User: The target is ferrous iron transport protein A from Pseudomonadota: MTAPSRPTFPLSLAEEGATVRVIAIRGGSAFVLRVAELGINVGCELAVRQREGGGLVVARGAARFALGAGMAQRILVAAEGAADESSQRSKQS
The starting antibody Fv is: VH: EVQLVESGGGLVQPGGSLRLSCAASGFSFSSYRMNWVRQAPGKGLEWVSWILSSGSSSYYADSVKGRFTISRDNAKNSLSLQMNSLRDEDTAVYYCARFTISSSGIGLDVWGQGTTVTVSS VL: DIQMTQSPSSVSASVGDRVTITCRASQGWDVFLAWYQQKPGKAPKFLIYAASKLRSGVPSRFSGSGSGTDFTLTISSLQPEDFATYYCLQLLTPLGTFGGGTKVEIK
Where is the site?

Model: It lies mostly in target loops, including Pro7 to Pro10, Ala14 to Glu16, Arg26, Gly53, Gly54 and part of the C-terminal tail. Helices supply Ser12, Leu13 and Gln73, and strands supply Arg51 and Leu76. All structures and binding outcomes here are computer predictions, not measurements. Numbering runs sequentially along each chain, without an antibody scheme.

User: What does heavy-chain Ser102 to Trp do?

Model: This CDR-H3 serine has no assignable partners, because the starting design cannot be placed reliably on the target. The mutation is computed to be unfavorable. Placement stays uncertain, so contacts offer no explanation. The start remains the reference, meaning the best design so far, on which each step builds.

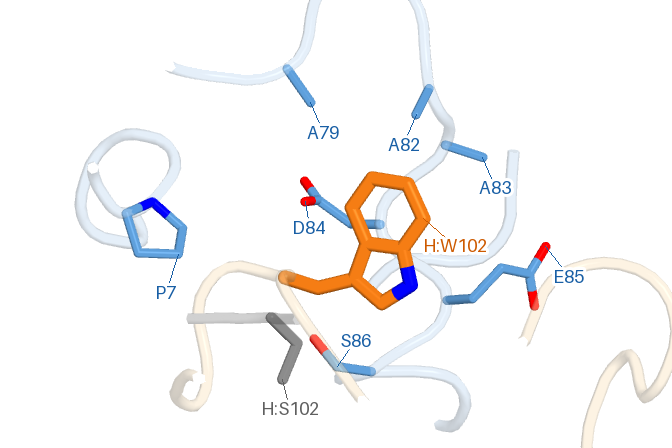
Heavy-chain Ser102 to Trp is shown near target Pro7, Asp84 and Ser86, with the old side chain gray, the new one orange and target residues blue. Dashes in these pictures mark polar contacts in a single prediction; the discussion ignores those that don't recur across predictions.

User: And heavy-chain Ser102 to Ile?

Model: The same serine is replaced, and the predicted effect is negative. With no dependable pose, the cause is unclear, though neither larger hydrophobic residue improves on serine.

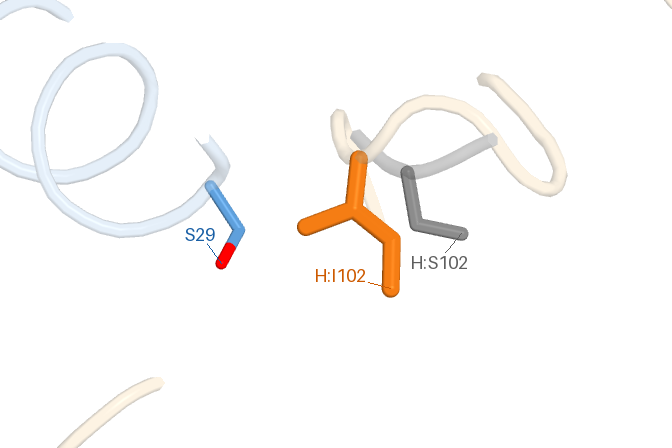
Heavy-chain Ser102 to Ile appears with target Ser29, the old binder overlaid on the new pose.

User: What about heavy-chain Tyr32 to Phe?

Model: This removes a hydroxyl from a CDR-H1 residue whose partners are unknown. It is predicted to be harmless but no help. The pose is still unresolved, and tyrosine stays.

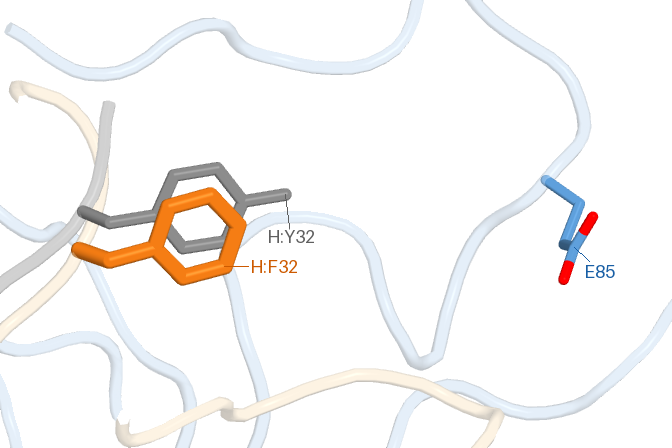
Heavy-chain Tyr32 to Phe is drawn with target Glu85.

User: How does light-chain Asp30 to Gln fare?

Model: This CDR-L1 aspartate also lacks trustworthy contacts in the reference. Glutamine is predicted to destabilize the complex. The lost charge may matter, but neither structure is certain enough to show it.

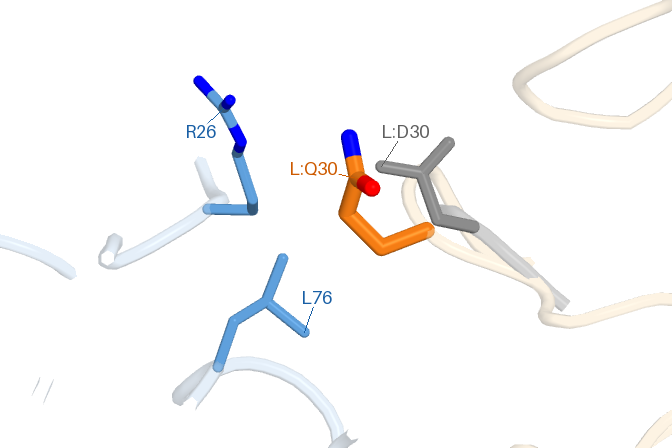
Light-chain Asp30 to Gln is shown with target Arg26 and Leu76.

User: What happens with heavy-chain Leu52 to Ser?

Model: The leucine sits in CDR-H2, its contacts likewise undefined. The mutation is computed to be strongly favorable, and this design becomes the reference. A credible pose emerges, with the serine just grazing target Glu15. Since that contact is so light, the gain probably comes from removing a bulky side chain that fits poorly beside this charged loop.

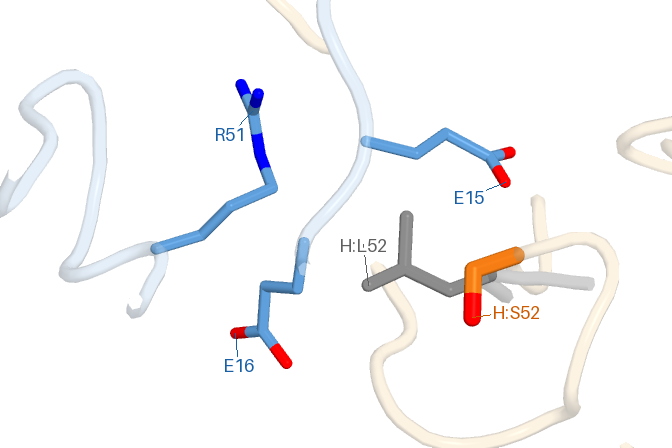
Heavy-chain Leu52 to Ser appears with target Glu15, Glu16 and Arg51.

User: What about heavy-chain Ser28 to Thr together with light-chain Pro94 to Ala?

Model: The CDR-H1 serine has no lasting target contact, while the CDR-L3 proline rests against target Arg51 and Gly54. The pair is predicted to stabilize the complex, and both enter the reference.

The threonine also lacks a steady partner, and the alanine brushes target Ser12, Arg51 and Gly54. Heavy-chain Tyr59 trades a hydrogen bond to the target Gly53 backbone for packing against Gly54. Heavy-chain Ser57 now meets target Arg51, and light-chain Phe32 meets target Thr8. The interface may settle more snugly, but this step cannot credit either mutation alone.

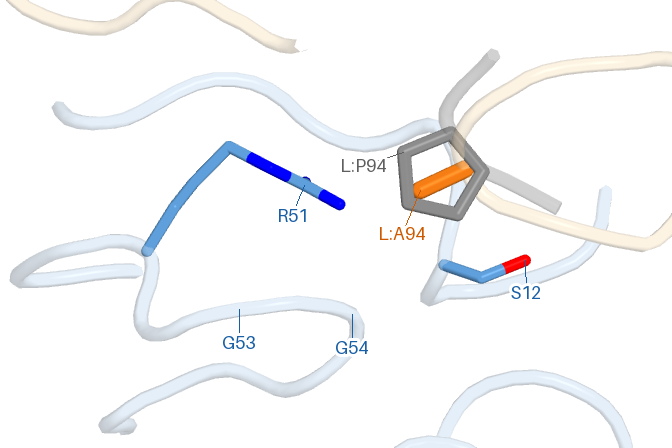
Light-chain Pro94 to Ala is drawn with target Ser12, Arg51, Gly53 and Gly54.

User: What does light-chain Asp30 to Ile do?

Model: In the reference, the aspartate forms a salt bridge with target Arg26. Replacing it is predicted to be very harmful. Isoleucine finds no consistent partner. Heavy-chain Ile101 gains target Pro7, but heavy-chain Ser57 and Tyr59 lose their packing against target Arg51 and Gly54, and light-chain Phe32 loses target Leu76. As glutamine also fares worse, the negative charge is probably what counts.

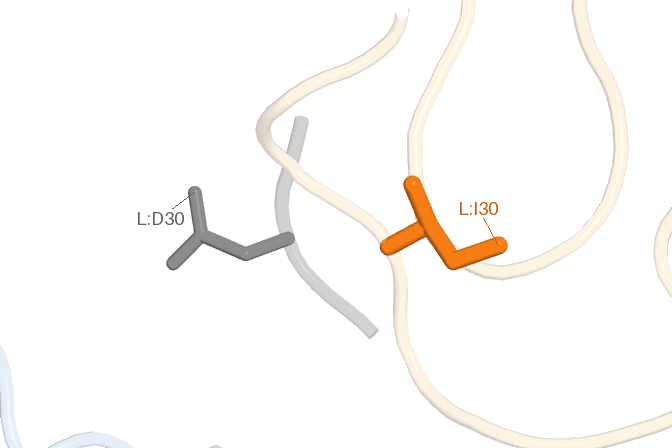
Light-chain Asp30 to Ile is shown with the old binder overlaid on the new pose and no target residue near enough to draw.

User: And light-chain Trp29 to Ile?

Model: This CDR-L1 tryptophan lies against target Arg26, Gln73 and Arg74. The predicted effect is positive, and Ile29 joins the reference. Isoleucine has no persistent target contact, so the contacts do not explain the gain. Perhaps the smaller side chain suits the loop that presents light-chain Asp30 and Phe32.

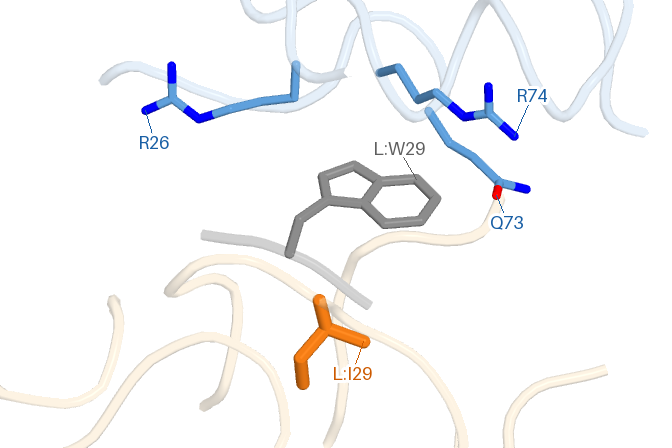
Light-chain Trp29 to Ile appears with target Arg26, Gln73 and Arg74.

User: How about heavy-chain Ser52 to Ala?

Model: The serine only skims target Glu15. The change is computed to be neutral, so serine is kept. Alanine skims the same residue, suggesting that small size matters here more than the hydroxyl.

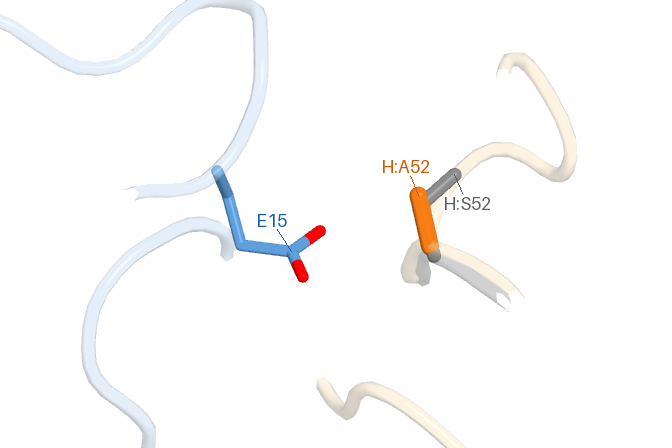
Heavy-chain Ser52 to Ala is drawn beside target Glu15.

User: What if heavy-chain Phe99 to Ser accompanies heavy-chain Ser102 to Thr?

Model: Both CDR-H3 residues make glancing contacts, the phenylalanine with target Leu13 and the serine with target Pro7 and Ser86. Together the mutations are computed to be unfavorable. Heavy-chain Ser99 has no steady partner and Thr102 grazes only target Pro7, although light-chain Asp30 adds packing against target Arg26. Removing the ring may leave a gap, but the two effects cannot be separated.

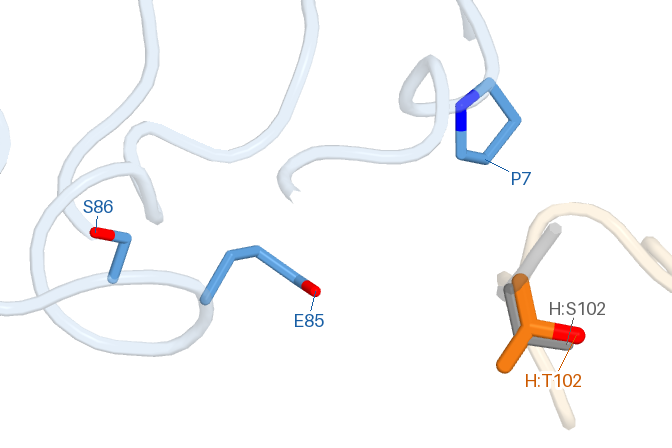
Heavy-chain Ser102 to Thr is shown with target Pro7, Glu85 and Ser86.

User: What comes of heavy-chain Arg33 to Thr?

Model: This CDR-H1 arginine hydrogen-bonds to the target Leu13 backbone and lies along target Glu15, forming a salt bridge with it. It also sits near the like charge of target Arg51. The mutation is predicted to destabilize the complex greatly.

Threonine hydrogen-bonds to target Glu15, but the pose shifts, with heavy-chain Ile101 reaching target Leu13 and heavy-chain Tyr59 leaving target Gly54. Arginine's reach and charge apparently outweigh any repulsion, and a short neutral side chain supplies neither.

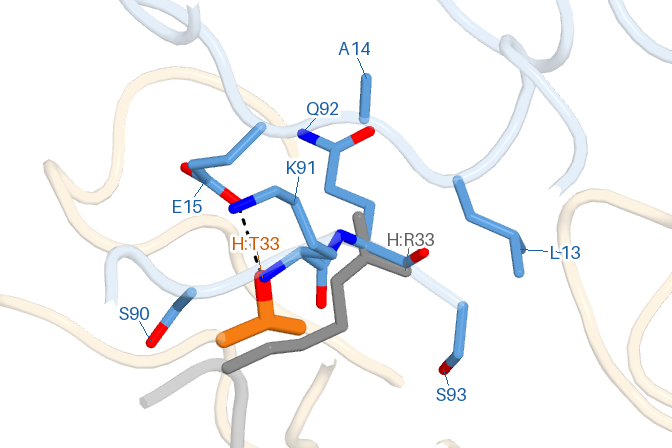
Heavy-chain Arg33 to Thr appears with target Leu13 through Glu15 and Ser90 through Ser93.

User: And heavy-chain Phe99 to Tyr?

Model: The phenylalanine makes marginal contact with target Leu13. The predicted effect is strongly negative. Tyrosine touches that leucine just as lightly, so the contacts give no reason. One possibility is that the added hydroxyl lands in a tight, nonpolar space without a hydrogen-bond partner.

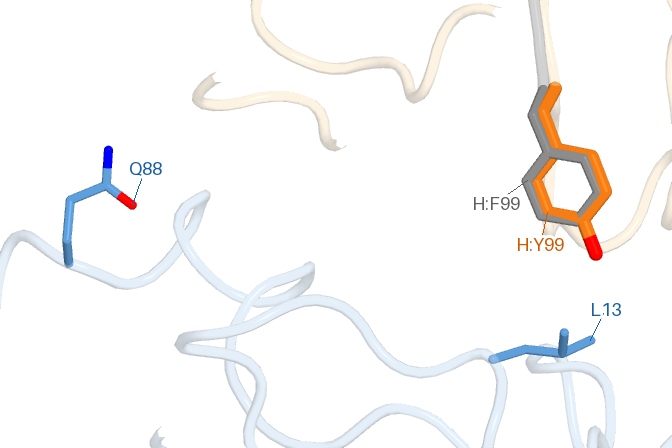
Heavy-chain Phe99 to Tyr is drawn with target Leu13 and Gln88.

User: What about heavy-chain Ser102 to Asn with light-chain Phe32 to Thr?

Model: The serine brushes target Pro7 and Ser86, while the CDR-L1 phenylalanine nestles among target Thr8, Phe9, Pro10 and Leu76. This step is predicted to be very harmful. Asparagine grazes only Pro7, and threonine keeps only Pro10. Heavy-chain Ser57 gains a hydrogen bond to target Glu16, and heavy-chain Ile101 reaches target Leu13. Uncovering a largely nonpolar patch is a plausible cause, though the asparagine may contribute.

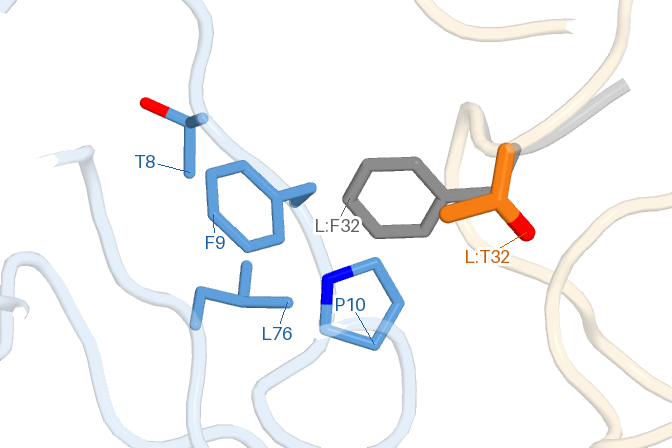
Light-chain Phe32 to Thr is shown with target Thr8, Phe9, Pro10 and Leu76.

User: How does heavy-chain Ser31 to Arg fare?

Model: This CDR-H1 serine just reaches target Arg89. Predicted binding is essentially unchanged, and the reference stands. Arginine leans against target Ser87, but contact with a possibly mobile tail may be worth little.

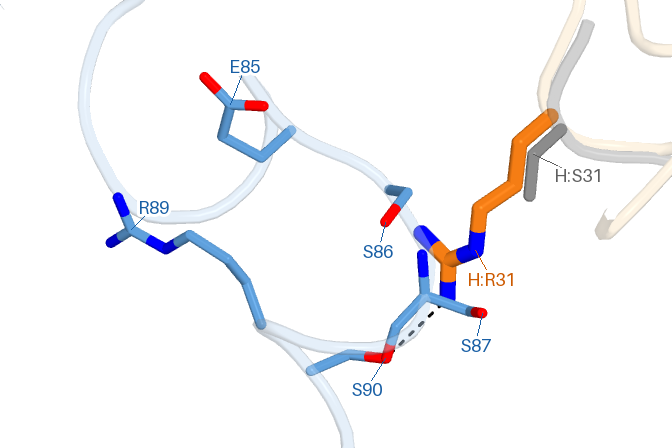
Heavy-chain Ser31 to Arg appears with target Glu85, Ser87 and Arg89.

User: What about heavy-chain Ser52 to Asn plus heavy-chain Ile101 to Phe?

Model: The serine skims target Glu15, and the CDR-H3 isoleucine sits against target Phe9. The combination is computed to be highly unfavorable. Asparagine brushes target Glu15 and Glu16, while the new phenylalanine covers target Phe9 and Leu13. Heavy-chain Ile106 also gains target Phe9, and heavy-chain Tyr59 loses target Gly54. Crowding at position 52 would fit the leucine result, but either enlargement could be responsible.

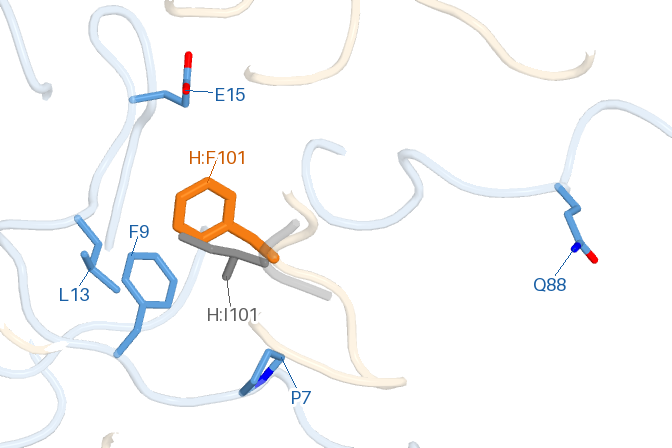
Heavy-chain Ile101 to Phe is drawn with target Pro7, Phe9 and Leu13.

User: What happens with light-chain Ala94 to Pro?

Model: The alanine lightly touches target Ser12, Arg51 and Gly54. Restoring proline is predicted to make little difference, so alanine stays. Proline rests against target Gly54, while heavy-chain Tyr59 loses that contact, perhaps an even trade. This gives no grounds for crediting alanine alone with the earlier paired gain.

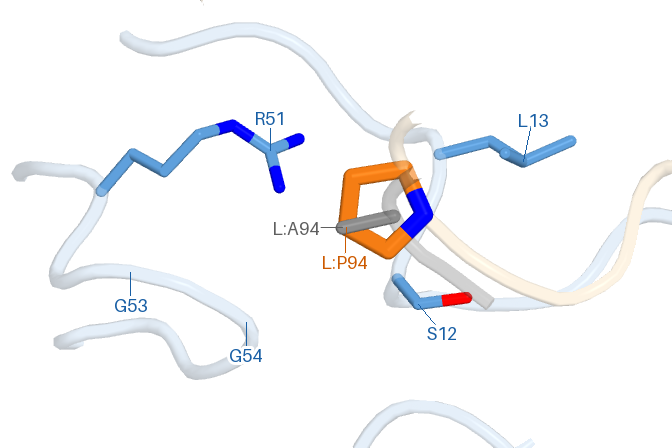
Light-chain Ala94 to Pro is shown with target Ser12, Arg51 and Gly54.

User: And heavy-chain Ser31 to Glu with heavy-chain Phe99 to Tyr?

Model: The serine grazes target Arg89, and the phenylalanine grazes target Leu13. The pair is predicted to destabilize the complex severely. Glutamate finds no lasting partner, tyrosine keeps the faint leucine contact, and heavy-chain Tyr59 loses target Gly54. Tyrosine alone carries a large predicted penalty, so it could account for this one.

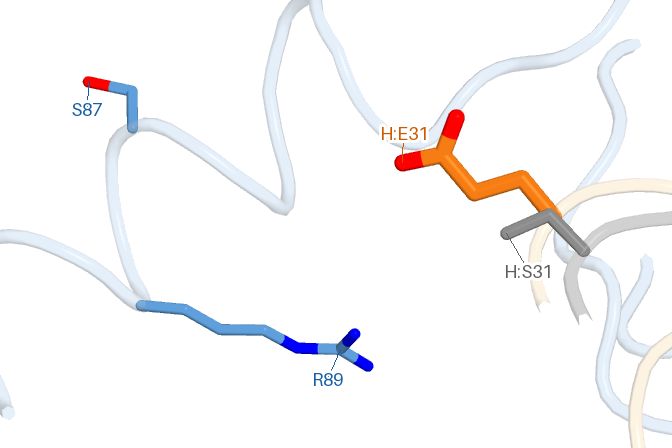
Heavy-chain Ser31 to Glu appears with target Ser87 and Arg89.

User: Which design ranks highest overall?

Model: The reference carrying heavy-chain Ser28 to Thr and Leu52 to Ser, with light-chain Trp29 to Ile and Pro94 to Ala. Its predicted binding is far better than the start's, and its interface is confidently modelled.

Its sequence is: VH: EVQLVESGGGLVQPGGSLRLSCAASGFTFSSYRMNWVRQAPGKGLEWVSWISSSGSSSYYADSVKGRFTISRDNAKNSLSLQMNSLRDEDTAVYYCARFTISSSGIGLDVWGQGTTVTVSS VL: DIQMTQSPSSVSASVGDRVTITCRASQGIDVFLAWYQQKPGKAPKFLIYAASKLRSGVPSRFSGSGSGTDFTLTISSLQPEDFATYYCLQLLTALGTFGGGTKVEIK

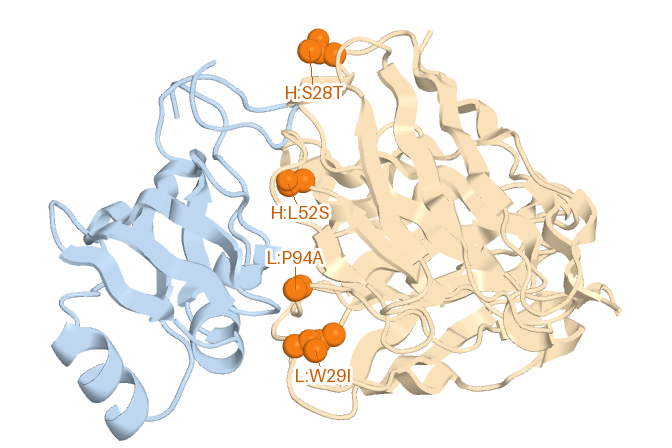
The whole final complex shows the target in pale blue, the binder in pale orange and side chains differing from the start as orange spheres.

User: What does this target want from a binder?

Model: The predictions favor complementary charges around a nonpolar patch: heavy-chain Arg33 against target Glu15, and light-chain Asp30 against target Arg26. Light-chain Phe32 and Leu92, with heavy-chain Ile101 and Ile106, give hydrophobic cover to the target stretch from Pro7 to Pro10.

Other modelled contacts are untested by mutation. Heavy-chain Ser53 and Ser56 hydrogen-bond to target Glu15 and Glu16 respectively, and the light-chain Leu92 backbone to target Ser12. Heavy-chain Trp50 and Ser57 meet target Arg51, while heavy-chain Tyr59 covers target Gly53 and Gly54.

The predictions also favor serine or alanine at heavy-chain 52, phenylalanine at heavy-chain 99, and isoleucine over tryptophan at light-chain 29, although these residues make little or no target contact. They disfavor losing either salt bridge, bulk at heavy-chain 52, tyrosine at heavy-chain 99 and, less certainly, large hydrophobic residues at heavy-chain 102 or a small one at light-chain 32.